# Reshaping a minibinder against pyridoxamine 5'-phosphate oxidase

The surface this binder covers on pyridoxamine 5'-phosphate oxidase from Frankiaceae spans strands, helices and loops, with hydrophobic patches set among arginines and small polar residues. The binder has 74 residues arranged in three helices.

Target sequence: MSSWAIDHAGMRVLSDEDCATLLGSRQVGRVAFLLDGEVEIFPVAFVLDGSAVAFRSTIGTKLAATLDHATVAFEVDRFEPASRAGWSVVVKGTCEEVHDEAAQARLDSIGFRTWIERPETESQFRWVRIRPYSITGRALPPHPA

Starting binder: GNEEIVEKYNKKFKKLIKKFRKAVKKAEKTGSRKDFKEANMVEFELGELLDDFLDTMEKYGLTKKDFEKAMKDD

A model of the two together, with the target as the first chain:
């Protein structure tokens, strides 16, 4: 059967391919992580590097060190009020700070970053990359209001 | 039609890019956590504006690729 599963709320369970496509359609999401024993949610602009989610972090603070090797959740969604259709994708993975210069250059060239690529300096900004071990998604199909 | 929509967003993007550049420059100058947080917030706002623009252009049959092409001036 090509239609695999509906969750308890009547939402369609998305395939890995659909999740990847939907992740690539948005520019912002939310990262959830532990900081000093508390769950924090941090809104970020992100890009995709293959299946990995990457975003900029300020290395001049402890955030990058806190996230290095940390397990995190990342979420992105869209809801269209007129059709009452929507979707959400949750990525769970392990964070790493990107140190490789070639990887940094590649990340700086992806998505809307190429559109705003005239920064004077970003030497204190670093890329953080989420290596996924779980990507799950749910969708609510369109229906009349 | 689409020219007016694109121009409206183009003005918003130009303003926000200028704000982002100022925020980054200030953060690099001061080194302060507060200033880096502000720069990150403006970057998030740019992403939100782009998502909003792409949603709007989807209604008129334009894609993210068309937007990127238009923003590169040609």
């Amino acid at each position: 059967m090509s239609s695999w599963a509906i969750d308890h709320a009547g939402m369609r369970v998305l395939s890995d391919e659909d999740c990847a496509t939907l992740l690539g359609s948005r520019q912002v999401g939310r990262v959830a992580f532990l900081l000093d024993g508390e769950v924090e949610i941090f809104p970020v602009a992100f890009v995709l590097d293959g299946s990995a989610v990457a975003f900029r972090s300020t290395i001049g603070t402890k955030l990058a060190a806190t996230l290095d090797h940390a397990t995190v959740a990342f979420e992105v969604d869209r809801f269209e009020p007129a059709s009452r259709a929507g979707w959400s994708v949750v990525v769970k993975g392990t964070c790493e700070e990107v140190h490789d210069e070639a990887a940094q250059a590649r990340l700086d060239s992806i998505g809307f970053r190429t559109w705003i690529e005239r920064p004077e300096t970003e030497s204190q900004f670093r890329w953080v990359r989420i290596r996924p071990y779980s990507i799950t998604g749910r969708a609510l199909p369109p229906h009349p209001a | 039609g689409n020219e007016e929509i694109v121009e409206k967003y183009n003005k918003k993007f130009k303003k926000l890019i200028k704000k982002f550049r100022k925020a980054v420059k200030k953060a690099e100058k001061t080194g302060s956590r507060k200033d880096f947080k502000e720069a990150n917030m403006v970057e998030f706002e740019l992403g939100e504006l782009l998502d909003d623009f792409l949603d709007t252009m989807e209604k008129y049959g334009l894609t993210k690729k068309d937007f990127e092409k238009a923003m590169k001036d040609d």

Every structure here is computed, and every outcome comes from comparing those predictions rather than from measurement.

## 1. F44E

F44E, in the binder's second helix, ranks far lower than the starting design and is dropped. The phenylalanine rests against target V28, P43 and V44, whereas with glutamate the model cannot place the binder reliably. Burying a charge on this hydrophobic patch is probably too costly.

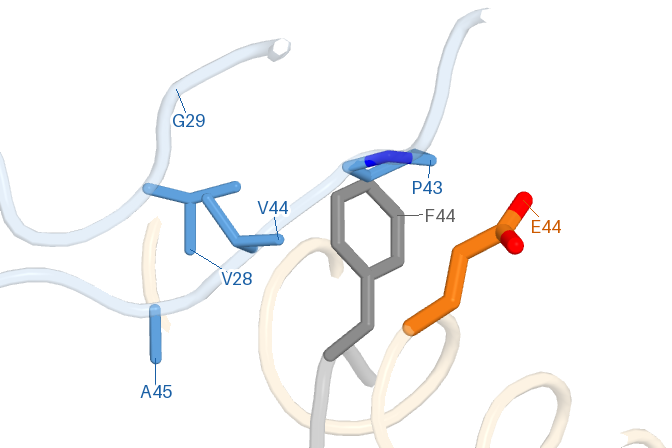
F44E, with the old side chain in gray, the new one in orange, and target residues including V28, P43 and V44 in blue. Here and below, any dashes link polar atoms that lie close in one sampled model; a bond that most other predictions lack is treated as absent in the text.

## 2. L50F

L50F leaves predicted affinity about the same, so the start remains the running best. In helix 2, the leucine meets target Q27 and F112, and the larger phenylalanine also reaches W115. Neither this nor added contacts elsewhere bring a clear benefit.

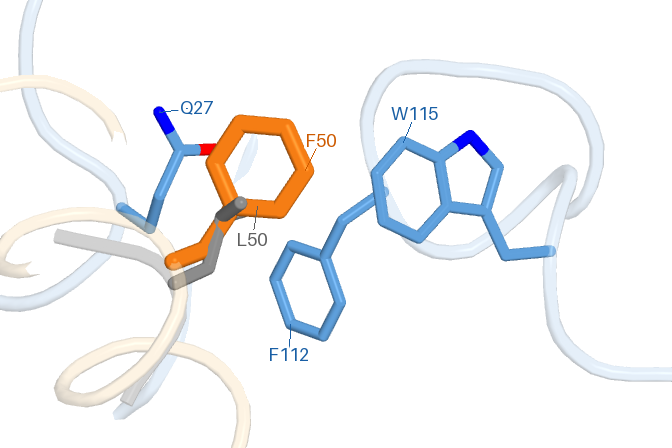
L50F beside target Q27, F112 and W115.

## 3. R21V/N40Y

The pair R21V/N40Y is computed to be unfavorable and is discarded. Binder R21, in helix 1, sits near the like-charged target R118, while binder N40, in helix 2, grazes target F42, T58 and F125. The variant has no dependable modelled arrangement, and neither mutation can be singled out as the cause.

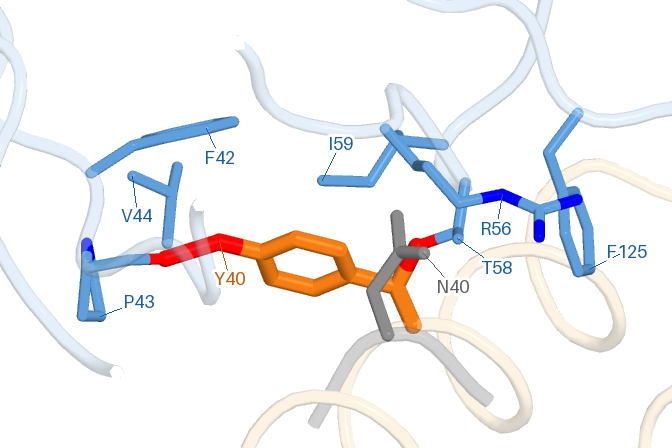
N40Y among target residues including F42, T58, I59 and F125.

## 4. L54A

With L54A the ranking hardly moves, and the leucine stays. This helix 2 residue only brushes target Q27, and alanine makes no consistent contact, so there seems to be little to lose here.

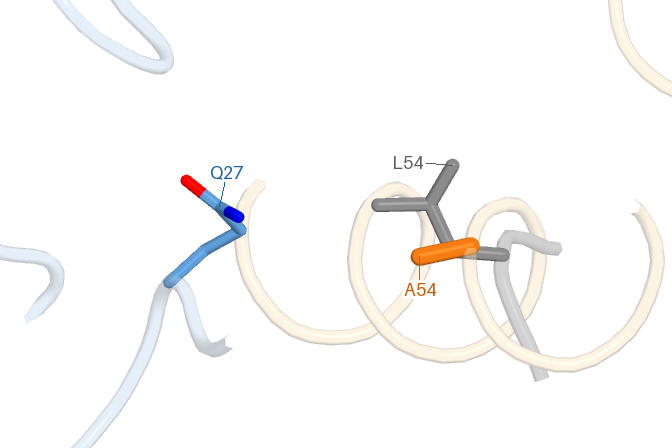
L54A near target Q27.

## 5. F20Y

F20Y is predicted to strengthen binding and becomes the running best. In helix 1, the phenylalanine leans on target I116. Tyrosine keeps that contact and adds hydrogen bonds to target R56, R113 and E122. Its hydroxyl plausibly suits a spot where hydrophobic surface borders charged side chains. Elsewhere, binder E28 gains a backbone hydrogen bond with target Q124.

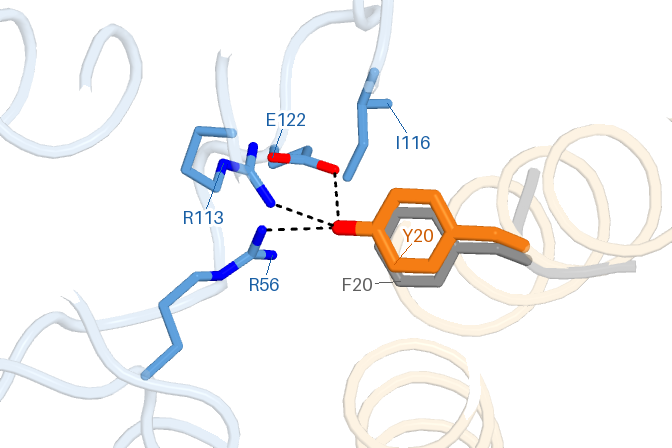
F20Y with target R56, R113, I116 and E122.

## 6. F36E/F44V

Predicted affinity rises with F36E/F44V, and both helix 2 mutations are carried forward. Binder F36 lies against target I59, G60, Q124 and F125. Glutamate still meets G60 and F125, and it hydrogen bonds to the side chain and backbone of target T61. At binder position 44, valine covers target V28, P43 and V44 just as phenylalanine does.

Binder E43 also gains a hydrogen bond to target T58. The improvement could come from the polar contacts, the slimmer hydrophobic side chain, or both.

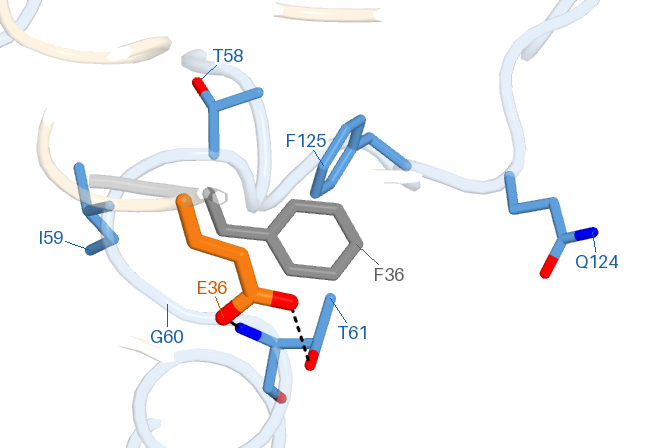
F36E beside target residues including G60, T61 and F125.

## 7. R21L

R21L makes the design less likely to bind, by the model, so arginine is retained. Leucine removes a positive charge near target R118, which might seem helpful, but it only skims target I116. Contacts disappear elsewhere, including that of binder M71 with target W115. The local chemistry does not readily explain the drop.

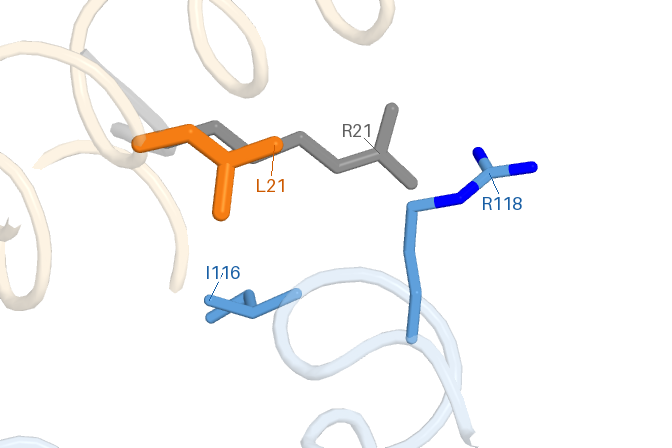
R21L near target I116 and R118.

## 8. V24I

V24I ranks higher and joins the running best. Either side chain at this helix 1 position sits against target F125. Isoleucine's extra carbon may fill the space more snugly, though no new contact accounts for the gain.

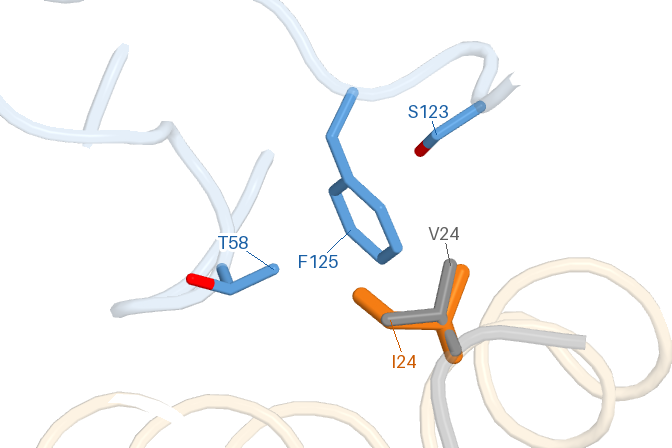
V24I with target T58, S123 and F125.

## 9. A27L

A27L is predicted to weaken binding and is set aside. The alanine in helix 1 touches target F125, but leucine finds no lasting contact. Its neighbor, binder E28, loses hydrogen bonds to target S123 and the Q124 backbone, suggesting that the added bulk disturbs the fit against this loop.

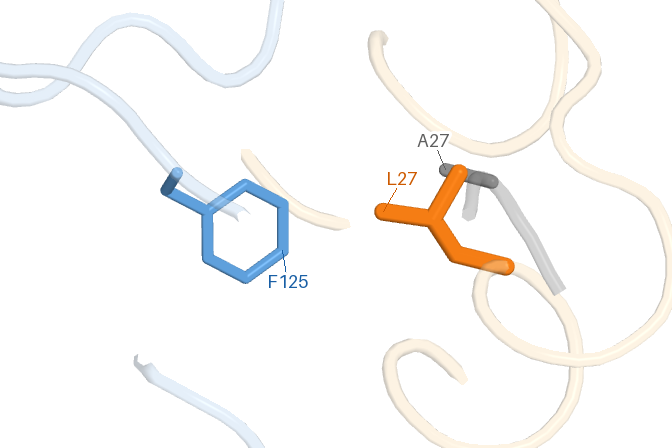
A27L beside target F125.

## 10. Y20F/V44F

With Y20F/V44F, predicted affinity falls sharply, and the running best stands. Binder Y20 now hydrogen bonds to target R113 and E117 and rests on I116, and phenylalanine holds none of these contacts. At binder position 44, phenylalanine meets the same hydrophobic patch as valine. The visible losses center on position 20, but this trial cannot divide the cost between the two reversions.

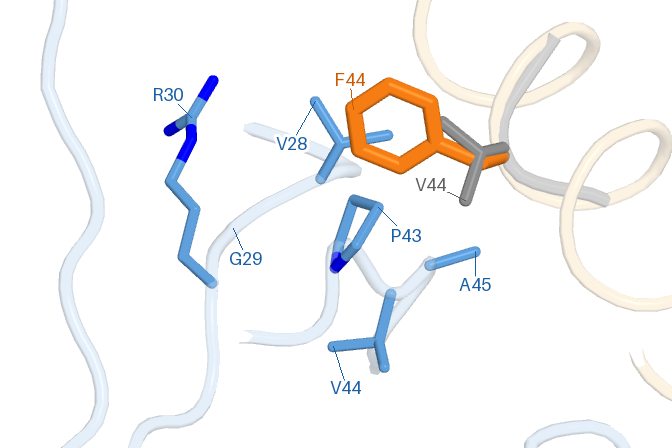
V44F on the binder, with target residues including V28, P43 and V44.

## 11. F67L

F67L is computed to be roughly neutral and is not adopted. Both side chains reach from helix 3 to target W115, so an aromatic ring appears unnecessary for this contact.

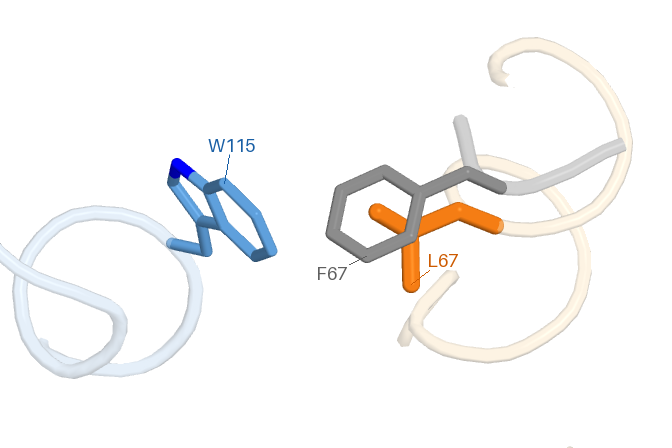
F67L next to target W115.

## 12. M41F

M41F ranks about level with the running best, which keeps its methionine. That helix 2 residue has only glancing contact with target P43, and phenylalanine does not settle against the target. The position looks peripheral.

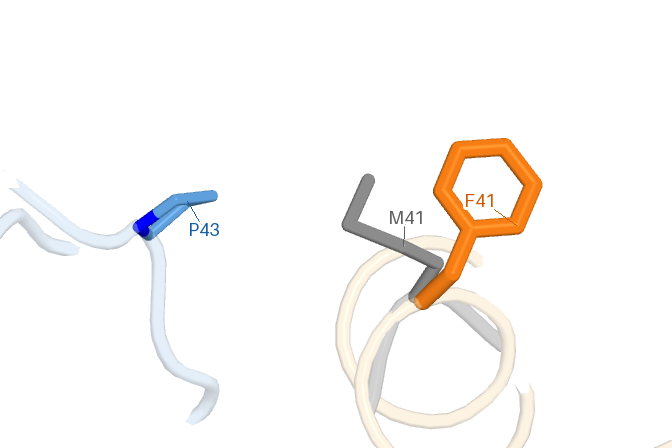
M41F near target P43.

## 13. R21W/E43Y

By the model, R21W/E43Y is much less likely to bind, and neither mutation is kept. Where binder R21 meets target R118, tryptophan spreads over I116, E117, R118 and T121 and hydrogen bonds to the I116 backbone. In helix 2, tyrosine contacts target A45, F112 and R113, but gives up glutamate's salt bridge to R113 and hydrogen bond to T58.

Binder Y20 also loses its bond to target R113. These polar losses may outweigh the added packing, although neither mutation is tested alone.

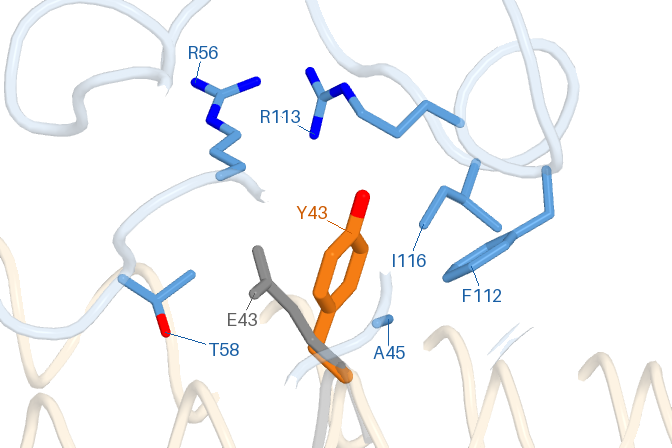
E43Y among target residues including R56, T58, F112 and R113.

## 14. L46M

Predicted affinity falls with L46M, so leucine stays. From helix 2 it contacts target I116, while methionine reaches both I116 and F112. The contacts alone do not explain the result, though ordering a more flexible side chain may carry a cost.

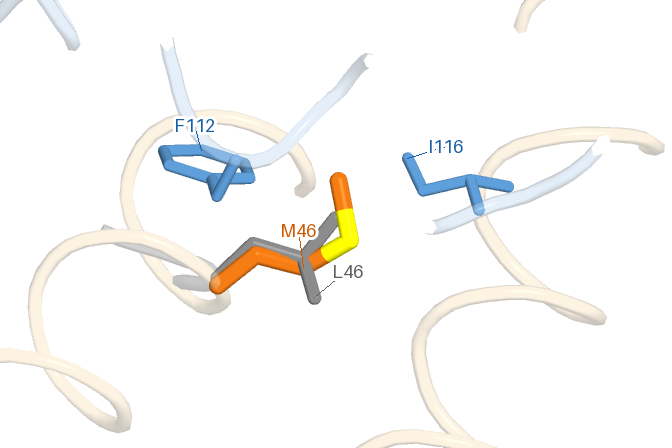
L46M beside target F112 and I116.

## 15. Y20F

On its own, Y20F ranks lower and is not carried forward. Removing the hydroxyl costs the hydrogen bonds to target R113 and E117, and the ring no longer stays against I116. This supports a role for the hydroxyl in anchoring the side chain. The drop is smaller than in trial 10, suggesting that V44F adds to the penalty there.

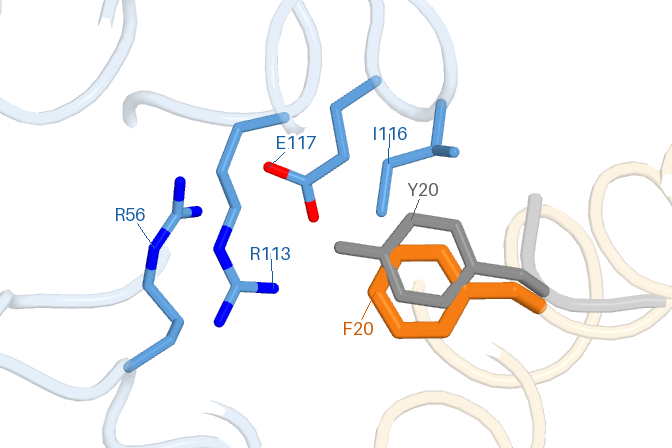
Y20F with target R56, R113, I116 and E117.

## 16. L46W

L46W is computed to be strongly unfavorable and is rejected. Tryptophan keeps leucine's contact with target I116, but binder I17 and Y20 both lose theirs, and Y20 no longer bonds to target R113. The large ring probably crowds helix 1 away from its partners.

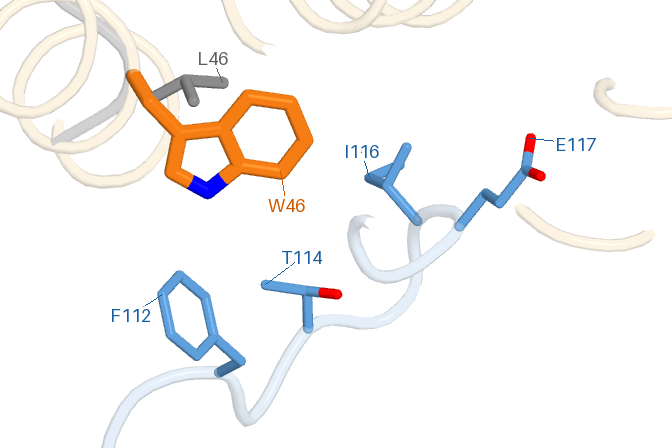
L46W with target F112, T114, I116 and E117.

## What the predictions favor

The overall best design comes from trial 8. It carries F20Y/V24I/F36E/F44V, ranks far higher than the start, and has a confidently predicted interface.

Final binder: GNEEIVEKYNKKFKKLIKKYRKAIKKAEKTGSRKDEKEANMVEVELGELLDDFLDTMEKYGLTKKDFEKAMKDD

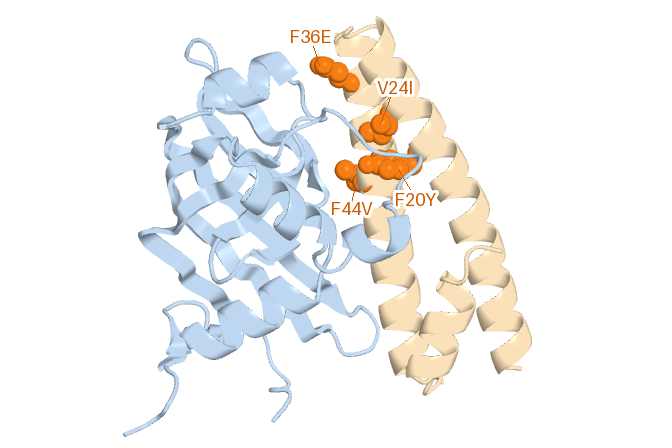
The final complex, with the target in pale blue, the binder in pale orange, and the side chains that differ from the start as orange spheres.

The predictions favor well-placed polar groups, most clearly tyrosine at binder position 20, which rests on target I116 and hydrogen bonds to R113 and E117. The best design also pairs binder E36 with target T61, and binder E43 with target R113 and T58, though these glutamates are tested only in double mutants. Binder D51, D55 and E58 form salt bridges across target R26 and R78, but are never varied.

Hydrophobic positions on the binder appear to need the right size: isoleucine at 24 and alanine at 27 against target F125, leucine at 46 against target I116, and probably valine at 44 on target V28, P43 and V44. Binder positions 41, 50, 54 and 67 tolerate the substitutions tried, without gain.

The predictions argue against glutamate at binder position 44, leucine at 21 or 27, methionine or tryptophan at 46, and removing the hydroxyl at 20. On this surface, they favor preserving hydrogen bonds and a close fit over adding bulk to touch more of the target.